# Reading an antibody interface with a flavodoxin-like protein

Our target was a flavodoxin-like domain-containing protein: MKILMIGFSKTGNTYMLMDYLKQFNNSIVERRFNITEHIDIDIKEYDLIIVGSNTWGDGKIPKNCKDFIINNATRYNKKWIVFGTGNSIFAHFCRAVDSIKKILNDTDNTVLETFKYEQRFILNDLDNEQERKLDSIIKIISN

Our starting binder was an antibody Fv: VH: QVQLVQSGAEVKKPGASVKVSCKAFGYTFTDDYIHWVRQAPGQGLEWVGWIYPGNGNTNYAQKFQGRVTMTRDTSISTAYMELSRLRSDDTAVYYCARQESVLSPLDIWGQGTMVTVSS VL: DIQMTQSPSSVSASVGDRVTIACRASESIHKLLNWYQQRPGKAPQLLIYAASKLHSGVPSRFSGSGSGTDFTLTINSLQPEDFATYYCQQSYGPSATFGGGTKLEIK

Modelled complex:
């Protein structure tokens, strides 16, 4: 199974979960982008896409992340894991995750799991649902 | 009662293979990880690997990669560890142990299976 | 794999003593460190998880502390049943590596 893990972040908070997940499968192809970078990545060769994004502005997906999702999801039928970061103080906590999931669900693509975490990824601060979702992701990606 | 019950002791010759079983009771077998841990006489605990019975995914310690195979039969709630090309330093008690989730401890242990490798 | 180092390898103590056992990880494991007790001829049993949380039924004379790379198991007022071997084990990474063990013997 070929896995692409791609993260879009302004502050690097998105990358903290990526650092942790990479340990469970060293064959994961990892790409990291700032939210302002132009990207042109084709997912044809991959079986599973792990995509991570922070929530930007009023709860929106960063433009480069959204472009990546739409360009590939309209061309391919893949399995996806969607994760993201946010601040629970704000009304739009991790809304980018929900928006990405909706885009993918409106296509022939499958979202296997989602994961939302508060700003910085801290394993000891996870609630029971977050731990269950993290465990689900690890069960999917490990090899 | 949550418990893990292992197959009986085995005596093998160098170069042979051994397959140890671990039957789960009292919980949903496909929800939790099964780890295998061995202990040579008078020595410490050595992690061999884990299997997730829900989908059969495994992770092996590098030392055992290429010699160990972990499988399961979900219809009888049983995990297996097979170790091939046995040598005398594979003589150990082999334990199975349950982990509820990726961050959890090994909270339930089987009774152990003695595997003796001698010529 | 993350390497776990225990010290001392053995300790002699008397009933009623206080004993500390150290465990060091080769890289930060946050608080994802577990302690097990193994009596002779028996399977290991969980004592402490997440560095400091007592497993159900474990007496309060056992305590754990630490985070990052350095962890301690403390046994206050040793009892006869506490003479056993103790192992640390990390649940941070994909492998479940153990420390080398600390044998606690009666003096």
């Amino acid at each position: 199974m070929k896995i692409l893990m791609i993260g879009f972040s302004k502050t690097g908070n998105t990358y903290m979960l990526m650092d942790y997940l990479k340990q469970f499968n060293n064959s994961i192809v990892e790409r990291r982008f700032n939210i302002t970078e132009h990207i042109d990545i084709d997912i044809k060769e991959y079986d599973l896409i792990i995509v991570g994004s922070n929530t930007w502005g009023d709860g929106k997906i960063p433009k480069n992340c959204k472009d990546f999702i739409i360009n590939n999801a309209t061309r391919y039928n893949k399995k996806w894991i969607v994760f993201g970061t946010g601040n629970s103080i704000f009304a739009h906590f991790c809304r980018a995750v929900d928006s990405i999931k909706k885009i993918l669900n409106d296509t022939d693509n499958t979202v296997l799991e989602t994961f939302k975490y508060e700003q910085r990824f801290i394993l000891n601060d996870l609630d029971n649902e977050q731990e269950r979702k993290l465990d689900s992701i690890i069960k999917i990606i490990s090899n | 009662q949550v418990q893990l019950v292992q197959s009986g002791a085995e005596v093998k010759k160098p170069g042979a293979s051994v397959k140890v079983s671990c039957k789960a009771f009292g919980y949903t077998f496909t929800d939790d990880y099964i780890h295998w841990v061995r202990q040579a006489p008078g020595q410490g605990l050595e992690w061999v690997g884990w299997i997730y019975p829900g989908n059969g995914n495994t992770n092996y310690a590098q030392k055992f990669q290429g010699r160990v195979t972990m499988t399961r039969d979900t219809s009888i709630s049983t995990a297996y560890m097979e170790l091939s090309r046995l040598r005398s330093d594979d003589t150990a008690v082999y334990y199975c142990a349950r982990q509820e989730s990726v961050l959890s401890p090994l909270d339930i242990w089987g009774q152990g299976t003695m595997v003796t490798v001698s010529s | 794999d993350i390497q776990m180092t225990q010290s001392p390898s053995s300790v002699s103590a008397s009933v009623g003593d206080r004993v500390t056992i150290a465990c060091r990880a080769s890289e930060s494991i946050h608080k994802l460190l577990n302690w097990y007790q193994q009596r002779p001829g028996k399977a290991p049993q969980l004592l402490i998880y997440a560095a400091s949380k007592l497993h159900s039924g474990v007496p309060s004379r056992f305590s754990g502390s630490g985070s990052g790379t350095d962890f301690t198991l403390t046994i206050n007022s040793l009892q006869p049943e506490d003479f056993a071997t103790y192992y640390c084990q990390q649940s941070y990474g994909p492998s479940a590596t153990f420390g080398g063990g600390t044998k606690l013997e009666i003096k």

Let me begin with the site, which was mostly helical. The target offered a hydrophobic patch made of Tyr20, Phe24, Leu123, Leu134 and Ile138. Beside it lay the acidic Glu131 and Asp135, and then Lys139 and Ser142 toward the C-terminus.

The antibody's CDR-H3 lay across the patch and the acids, CDR-H1 and CDR-H2 gathered around target Lys139, and the light chain covered the region around target Tyr20 and Leu123. I number each chain sequentially, without an antibody numbering scheme. However plausible they seem, all these structures and binding effects were computed, and none was measured.

## 1. Heavy-chain Ser101Lys / light-chain Ser91Gly

If heavy-chain Ser101Lys and light-chain Ser91Gly were made together, the prediction went, the antibody would bind better. In CDR-H3, Ser101 had hydrogen-bonded to target Glu131 and rested against Asp135. Lysine gave up that bond but lay against both acids, where its positive charge plausibly helped. Elsewhere, heavy-chain Asn57 lost its hydrogen bond to the target's Lys139 backbone.

Light-chain position 91 made no lasting target contact with either residue, although glycine might have changed how CDR-L3 sat, so I cannot divide the credit. Both mutations entered the working design, the best so far and the basis of the next mutant.

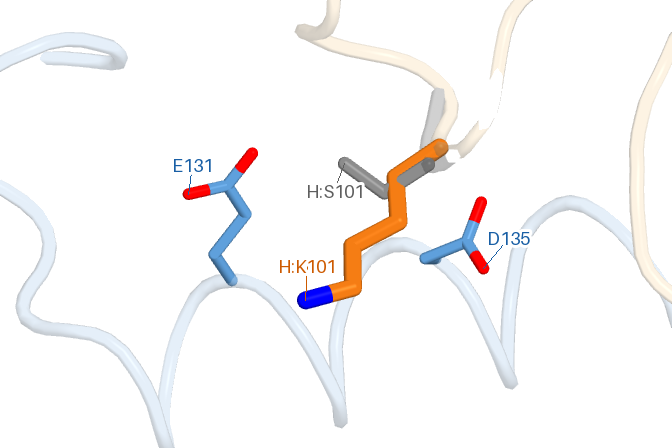
Heavy-chain Ser101Lys beside target Glu131 and Asp135, with the old side chain gray, the new one orange and target residues blue. Dashes in these pictures mark polar contacts in a single prediction; the text counts only contacts that most of the models share.

## 2. Heavy-chain Val102Tyr

To sum up heavy-chain Val102Tyr, predicted binding went down. This CDR-H3 valine had nestled against target Phe24, Asp135 and Ile138, with its backbone hydrogen-bonded to Asp135. Tyrosine kept the bond and both hydrophobic partners but lost the packing against Asp135, while heavy-chain Lys101 came away from target Glu131. The ring was probably too bulky to fit without disturbing its neighbours. Valine stayed.

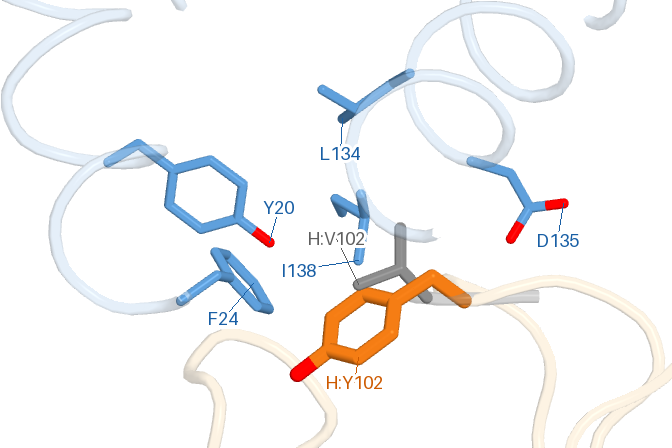
Heavy-chain Val102Tyr among target Phe24, Asp135 and Ile138.

## 3. Heavy-chain Val102Ala/Leu103Asn

The way I read the prediction, heavy-chain Val102Ala/Leu103Asn was a large loss for binding. These CDR-H3 neighbours had covered much of the hydrophobic patch, with Leu103 touching target Leu123, Glu131 and Leu134. The mutant could not be placed reliably, so I have no new contacts to describe. Shrinking one side chain and making the other polar presumably left too little to bury against the patch. Neither was kept.

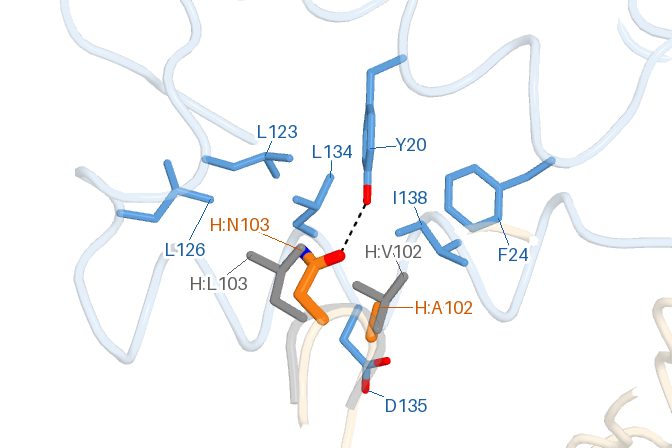
Heavy-chain Val102Ala/Leu103Asn with target Phe24, Leu123, Leu134 and Ile138.

## 4. Heavy-chain Tyr33Asp/Leu103Met

Here it was heavy-chain Tyr33Asp/Leu103Met under evaluation, and the modelled binder was far looser than the working design. Tyr33, in CDR-H1, had hydrogen-bonded to target Asp135 and leaned on Lys139. The mutant docked differently, with Asp33 forming a salt bridge to target Arg75 and Met103 touching target Asp40. An acid facing Asp135 may have disfavoured the original pose, though methionine could have contributed. The pair was dropped.

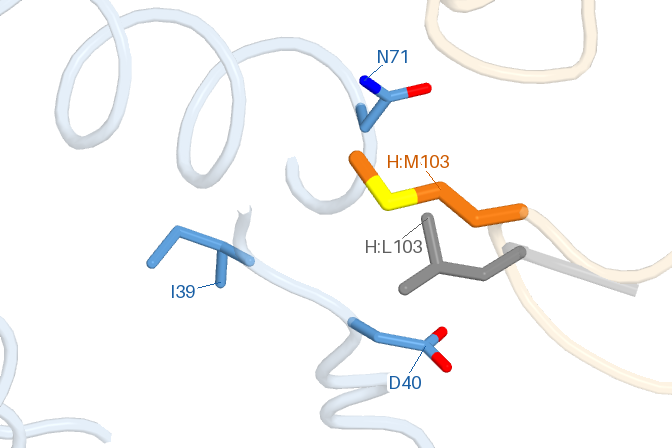
Heavy-chain Leu103Met near target Ile39, Asp40 and Asn71, with the earlier binder overlaid on the mutant's pose.

## 5. Heavy-chain Asn55Arg/Leu103Gly

The heavy-chain Asn55Arg/Leu103Gly mutant was classed as reducing predicted affinity. In CDR-H2, arginine preserved Asn55's hydrogen bond to the target's Lys139 backbone, added one to Ile140 and lay against both residues. Heavy-chain Lys101 also gained a salt bridge to target Glu131.

Glycine, however, kept none of Leu103's contacts, and light-chain Tyr92 parted from target Leu123. I suspect the polar gains could not repay the lost hydrophobic burial. The working design stood.

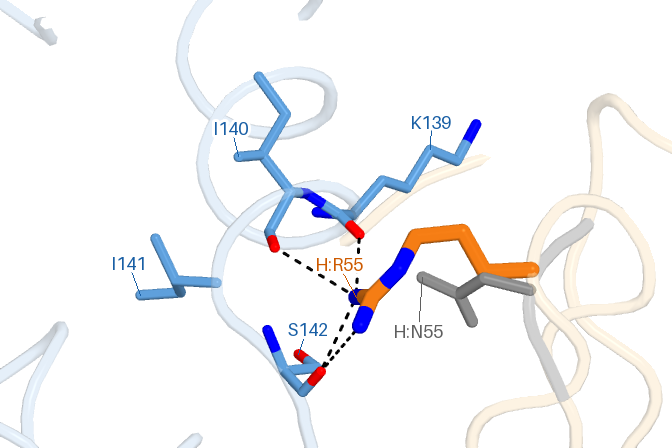
Heavy-chain Asn55Arg beside target Lys139, Ile140 and Ser142.

## 6. Heavy-chain Lys101Ser / light-chain His30Ile

If heavy-chain Lys101Ser was combined with light-chain His30Ile, the antibody was expected to bind worse. Serine still touched target Asp135 but no longer Glu131. In CDR-L1, His30 had rested on target Ile122 and hydrogen-bonded to the Leu123 backbone. Isoleucine touched Leu123 and Asn124, but its side chain could offer no such bond. Either the missing charge or the missing bond could have mattered, and neither mutation went forward.

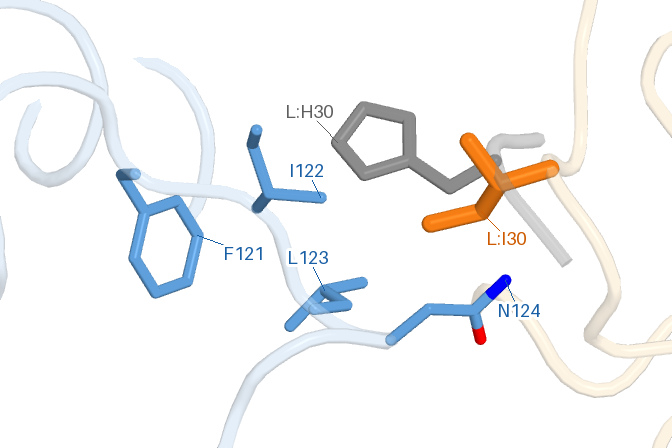
Light-chain His30Ile beside target Ile122, Leu123 and Asn124.

## 7. Heavy-chain Lys101Glu / light-chain His30Phe

For heavy-chain Lys101Glu with light-chain His30Phe, the direction of computed binding was downward. Glutamate stayed against target Asp135 and brought a negative charge close to Glu131. Phenylalanine spread over target Ile122, Leu123 and Asn124 without histidine's hydrogen bond. Repulsion was a natural explanation, but once again both positions had changed together. Lysine and histidine remained.

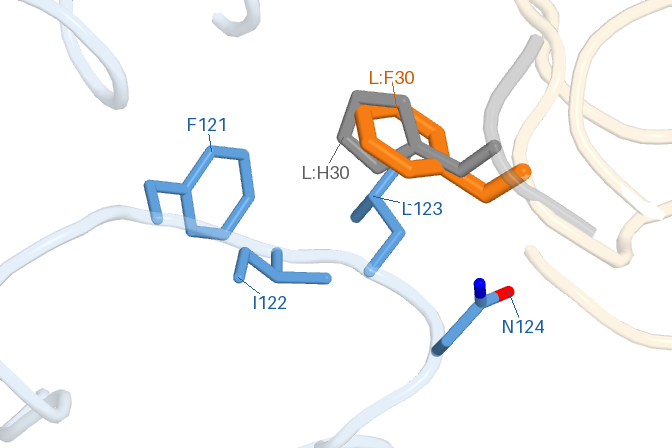
Light-chain His30Phe beside target Ile122, Leu123 and Asn124.

## 8. Heavy-chain Glu100Asp / light-chain Gly93Lys

As I saw it, heavy-chain Glu100Asp with light-chain Gly93Lys was a severe loss for predicted binding. Glu100 in CDR-H3 had only grazed target Asp135 and Lys139, and Gly93 in CDR-L3 had just brushed target Gln23 and Phe24. No trustworthy pose emerged, and such faint contacts did not explain the result. Perhaps these residues supported loop shape or left necessary room. Both mutations were discarded.

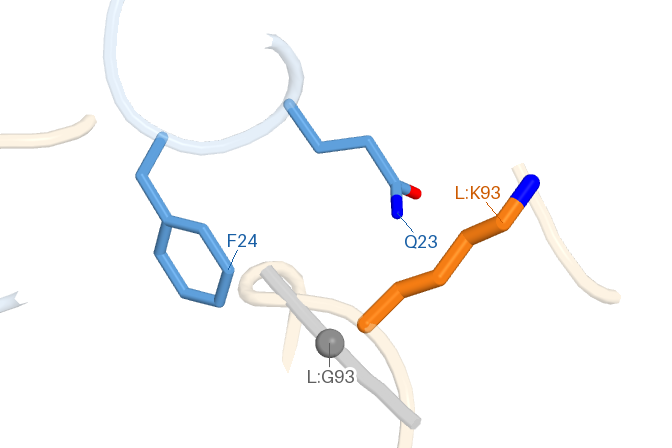
Light-chain Gly93Lys with target Gln23 and Phe24.

## 9. Heavy-chain Leu103Phe

Next it was heavy-chain Leu103Phe being assessed, and the binder was predicted to be about as tight as the working design. Phenylalanine kept leucine's target partners, Leu123, Glu131 and Leu134, and also reached Tyr20. Around it, heavy-chain Lys101 gained a salt bridge to target Glu131, while heavy-chain Val102 lost touch with target Phe24. The patch apparently accepted a ring, with gains and losses cancelling. Leucine was retained.

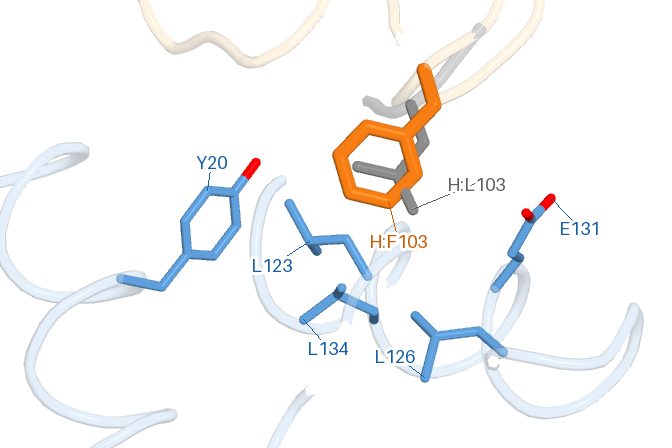
Heavy-chain Leu103Phe among target Tyr20, Leu123, Glu131 and Leu134.

## 10. Heavy-chain Asn57Tyr

The heavy-chain Asn57Tyr mutant fell, by prediction, into the affinity-reducing class. In the working design, this CDR-H2 asparagine lay against target Ser142 and Asn143 and hydrogen-bonded to the Ser142 backbone. Tyrosine touched the same residues without the bond, suggesting that a small amide better suited this exposed backbone. Asparagine stayed.

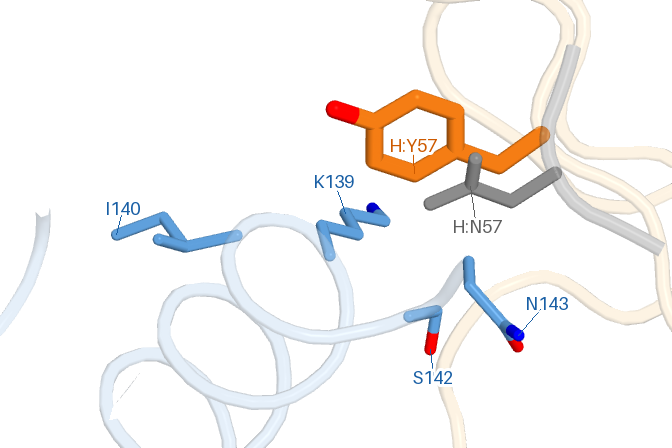
Heavy-chain Asn57Tyr near target Lys139, Ser142 and Asn143.

## 11. Heavy-chain Ser104Arg

If heavy-chain Ser104Arg was introduced, the antibody was predicted to bind better. This CDR-H3 serine had scarcely reached target Glu131, whereas arginine spanned the gap and formed a salt bridge. Heavy-chain Leu103 lost its contact with that glutamate, and heavy-chain Asn57 regained its bond to the target's Lys139 backbone. With a single mutation we can assign the credit, and the charge pair was the likeliest reason. Arg104 joined the working design.

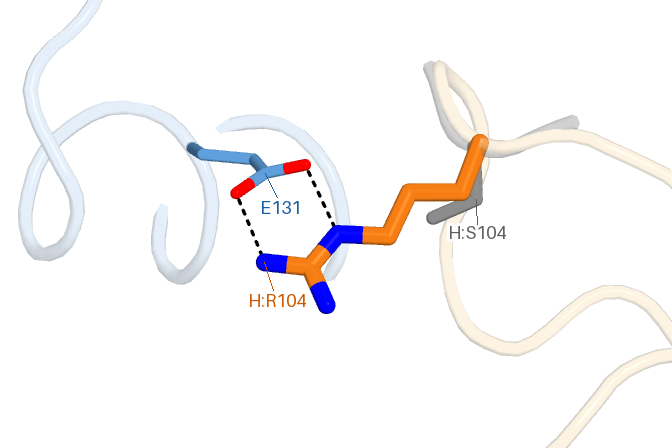
Heavy-chain Ser104Arg beside target Glu131.

## 12. Heavy-chain Tyr52Trp/Arg104Tyr

In short, heavy-chain Tyr52Trp/Arg104Tyr sent modelled binding downward. Tyr104 touched and hydrogen-bonded to target Glu131, but could not replace arginine's charge. In CDR-H2, tryptophan leaned on target Lys139 as tyrosine had, yet heavy-chain Asn55 and Asn57 lost their bonds to that residue's backbone. Either loop could have been responsible, and the pair was set aside.

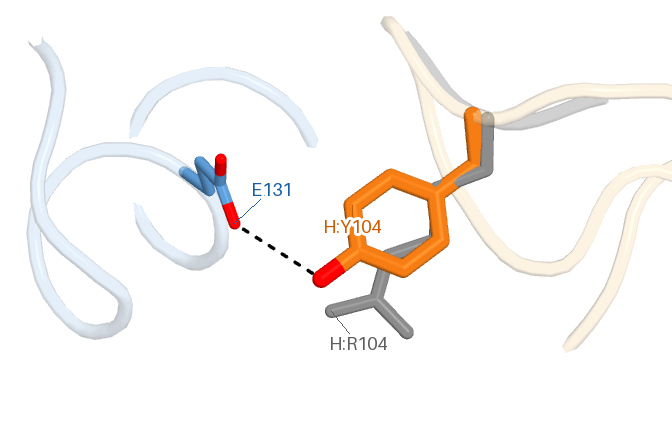
Heavy-chain Arg104Tyr beside target Glu131.

## 13. Heavy-chain Leu103Met

To my eye, heavy-chain Leu103Met, now on its own, was a loss for predicted binding. Leucine at this stage rested on target Leu123 alone. Methionine reached Leu126 and Glu131 as well, while light-chain His30 lost its packing against Leu123. Touching more residues need not mean fitting better, and the flexible methionine may have cost more to hold still. Leucine stayed.

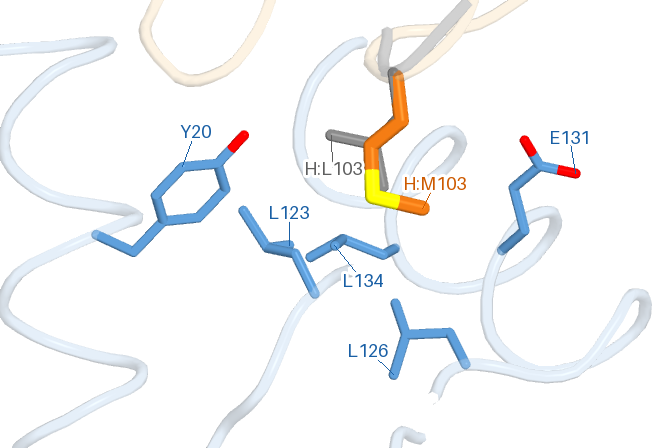
Heavy-chain Leu103Met among target Leu123, Leu126 and Glu131.

## 14. Heavy-chain Arg104Asn / light-chain Gly93Gln

It was then the turn of heavy-chain Arg104Asn with light-chain Gly93Gln, and the computed binder was much looser than the working design. Asparagine lost the salt bridge to target Glu131 and found no stable partner. Glutamine gained a hydrogen bond to target Gln23, but light-chain His30 let go of target Leu123, and heavy-chain Lys101 left Glu131. The missing bridge probably mattered, and a side chain at position 93 may also have shifted the light chain. Neither mutation was kept.

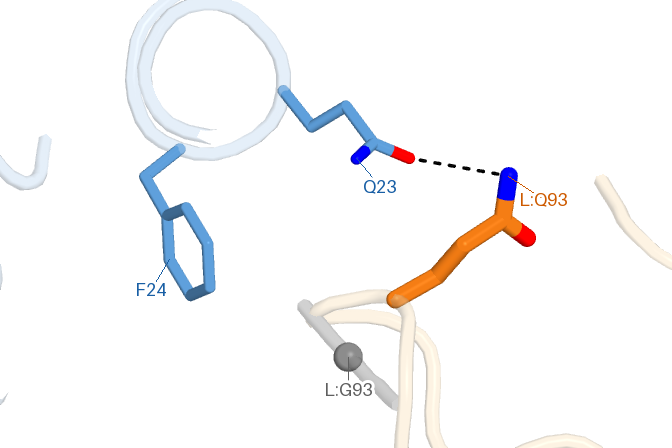
Light-chain Gly93Gln beside target Gln23 and Phe24.

## 15. Heavy-chain Asp31Glu

The heavy-chain Asp31Glu mutant was classed as roughly neutral for predicted affinity. This CDR-H1 position hydrogen-bonded to target Lys139 through its own backbone both before and after, which would explain why a longer side chain made little difference. Aspartate remained.

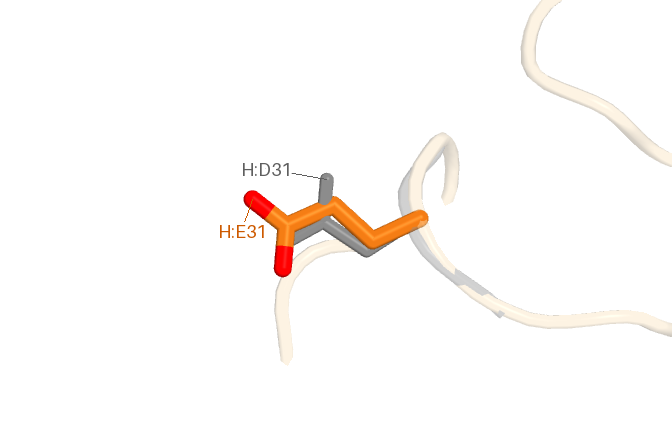
Heavy-chain Asp31Glu, with no target residue close enough to be drawn.

## 16. Light-chain Tyr92Met

If light-chain Tyr92Met was made, the antibody was expected to bind about equally well. Methionine preserved this CDR-L3 position's backbone hydrogen bond to target Tyr20 and its contact with Leu123. Packing against Tyr20 disappeared, as did hydrogen bonds from light-chain His30 and Lys31 to the target. The contacts did not reveal why those losses cost so little. Tyrosine was retained.

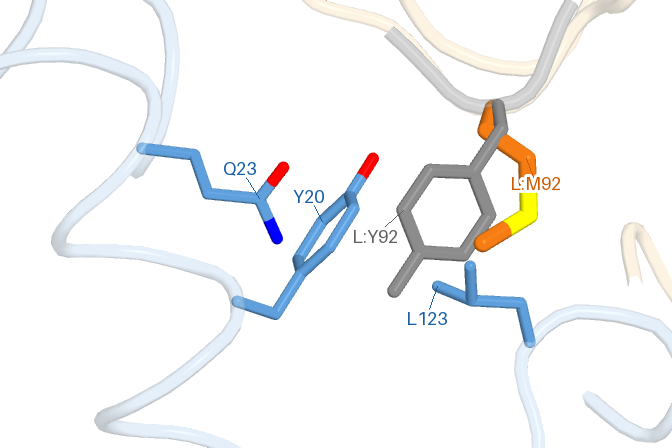
Light-chain Tyr92Met among target Tyr20, Gln23 and Leu123.

## 17. Heavy-chain Tyr52Arg/Val102Ala

The summary for heavy-chain Tyr52Arg/Val102Ala was that predicted binding fell steeply. No dependable pose was found, so I can only reason from the old contacts. Arginine would have put a positive charge where Tyr52 had rested on target Lys139, and alanine would have filled less of the space beside target Phe24 and Ile138. The working design was unchanged.

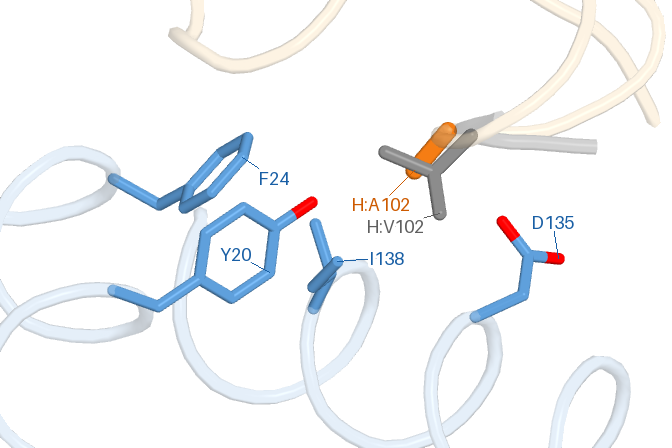
Heavy-chain Val102Ala with target Tyr20, Phe24, Asp135 and Ile138.

## What this target wanted from a binder

The best design overall was mutant 11, carrying heavy-chain Ser101Lys/Ser104Arg and light-chain Ser91Gly. It was predicted to bind far better than the start, with moderate confidence in its modelled interface.

Its sequence was: VH: QVQLVQSGAEVKKPGASVKVSCKAFGYTFTDDYIHWVRQAPGQGLEWVGWIYPGNGNTNYAQKFQGRVTMTRDTSISTAYMELSRLRSDDTAVYYCARQEKVLRPLDIWGQGTMVTVSS VL: DIQMTQSPSSVSASVGDRVTIACRASESIHKLLNWYQQRPGKAPQLLIYAASKLHSGVPSRFSGSGSGTDFTLTINSLQPEDFATYYCQQGYGPSATFGGGTKLEIK

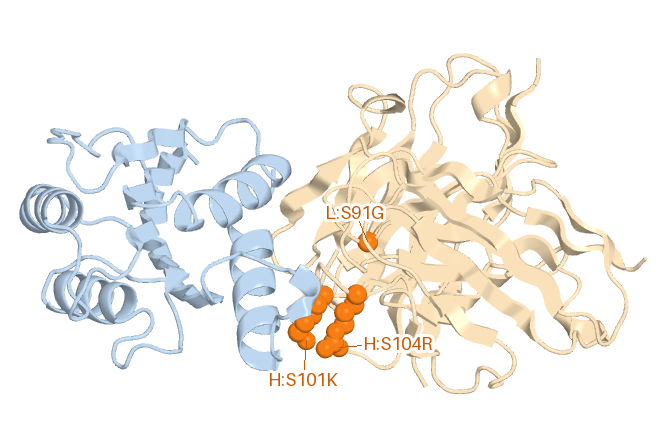
The whole final complex, with the target pale blue, the binder pale orange and side chains that differ from the start as orange spheres.

So what did the predictions favor? At the centre, they favored a CDR-H3 that met the target's hydrophobic patch with a compact valine at heavy-chain 102 and leucine or phenylalanine at 103. Beside it, they favored positive charge facing target Glu131 and Asp135. The evidence was clearest for heavy-chain Arg104, since position 101 never changed alone.

Around the edge, they favored hydrogen bonds to the target's backbone, from heavy-chain Asn57 and, less certainly, light-chain His30. Heavy-chain Tyr33 and Tyr52 supplied rings against target Lys139. Heavy-chain 31 and light-chain 92, which bonded through their own backbones, each tolerated the one substitution tried.

The predictions argued directly against tyrosine at heavy-chain 57 or 102 and methionine at 103. Paired mutants added more tentative warnings: avoid placing like charges near target Glu131, Asp135 or Lys139, avoid stripping the hydrophobic side chains from CDR-H3, and avoid putting a long side chain in place of light-chain Gly93.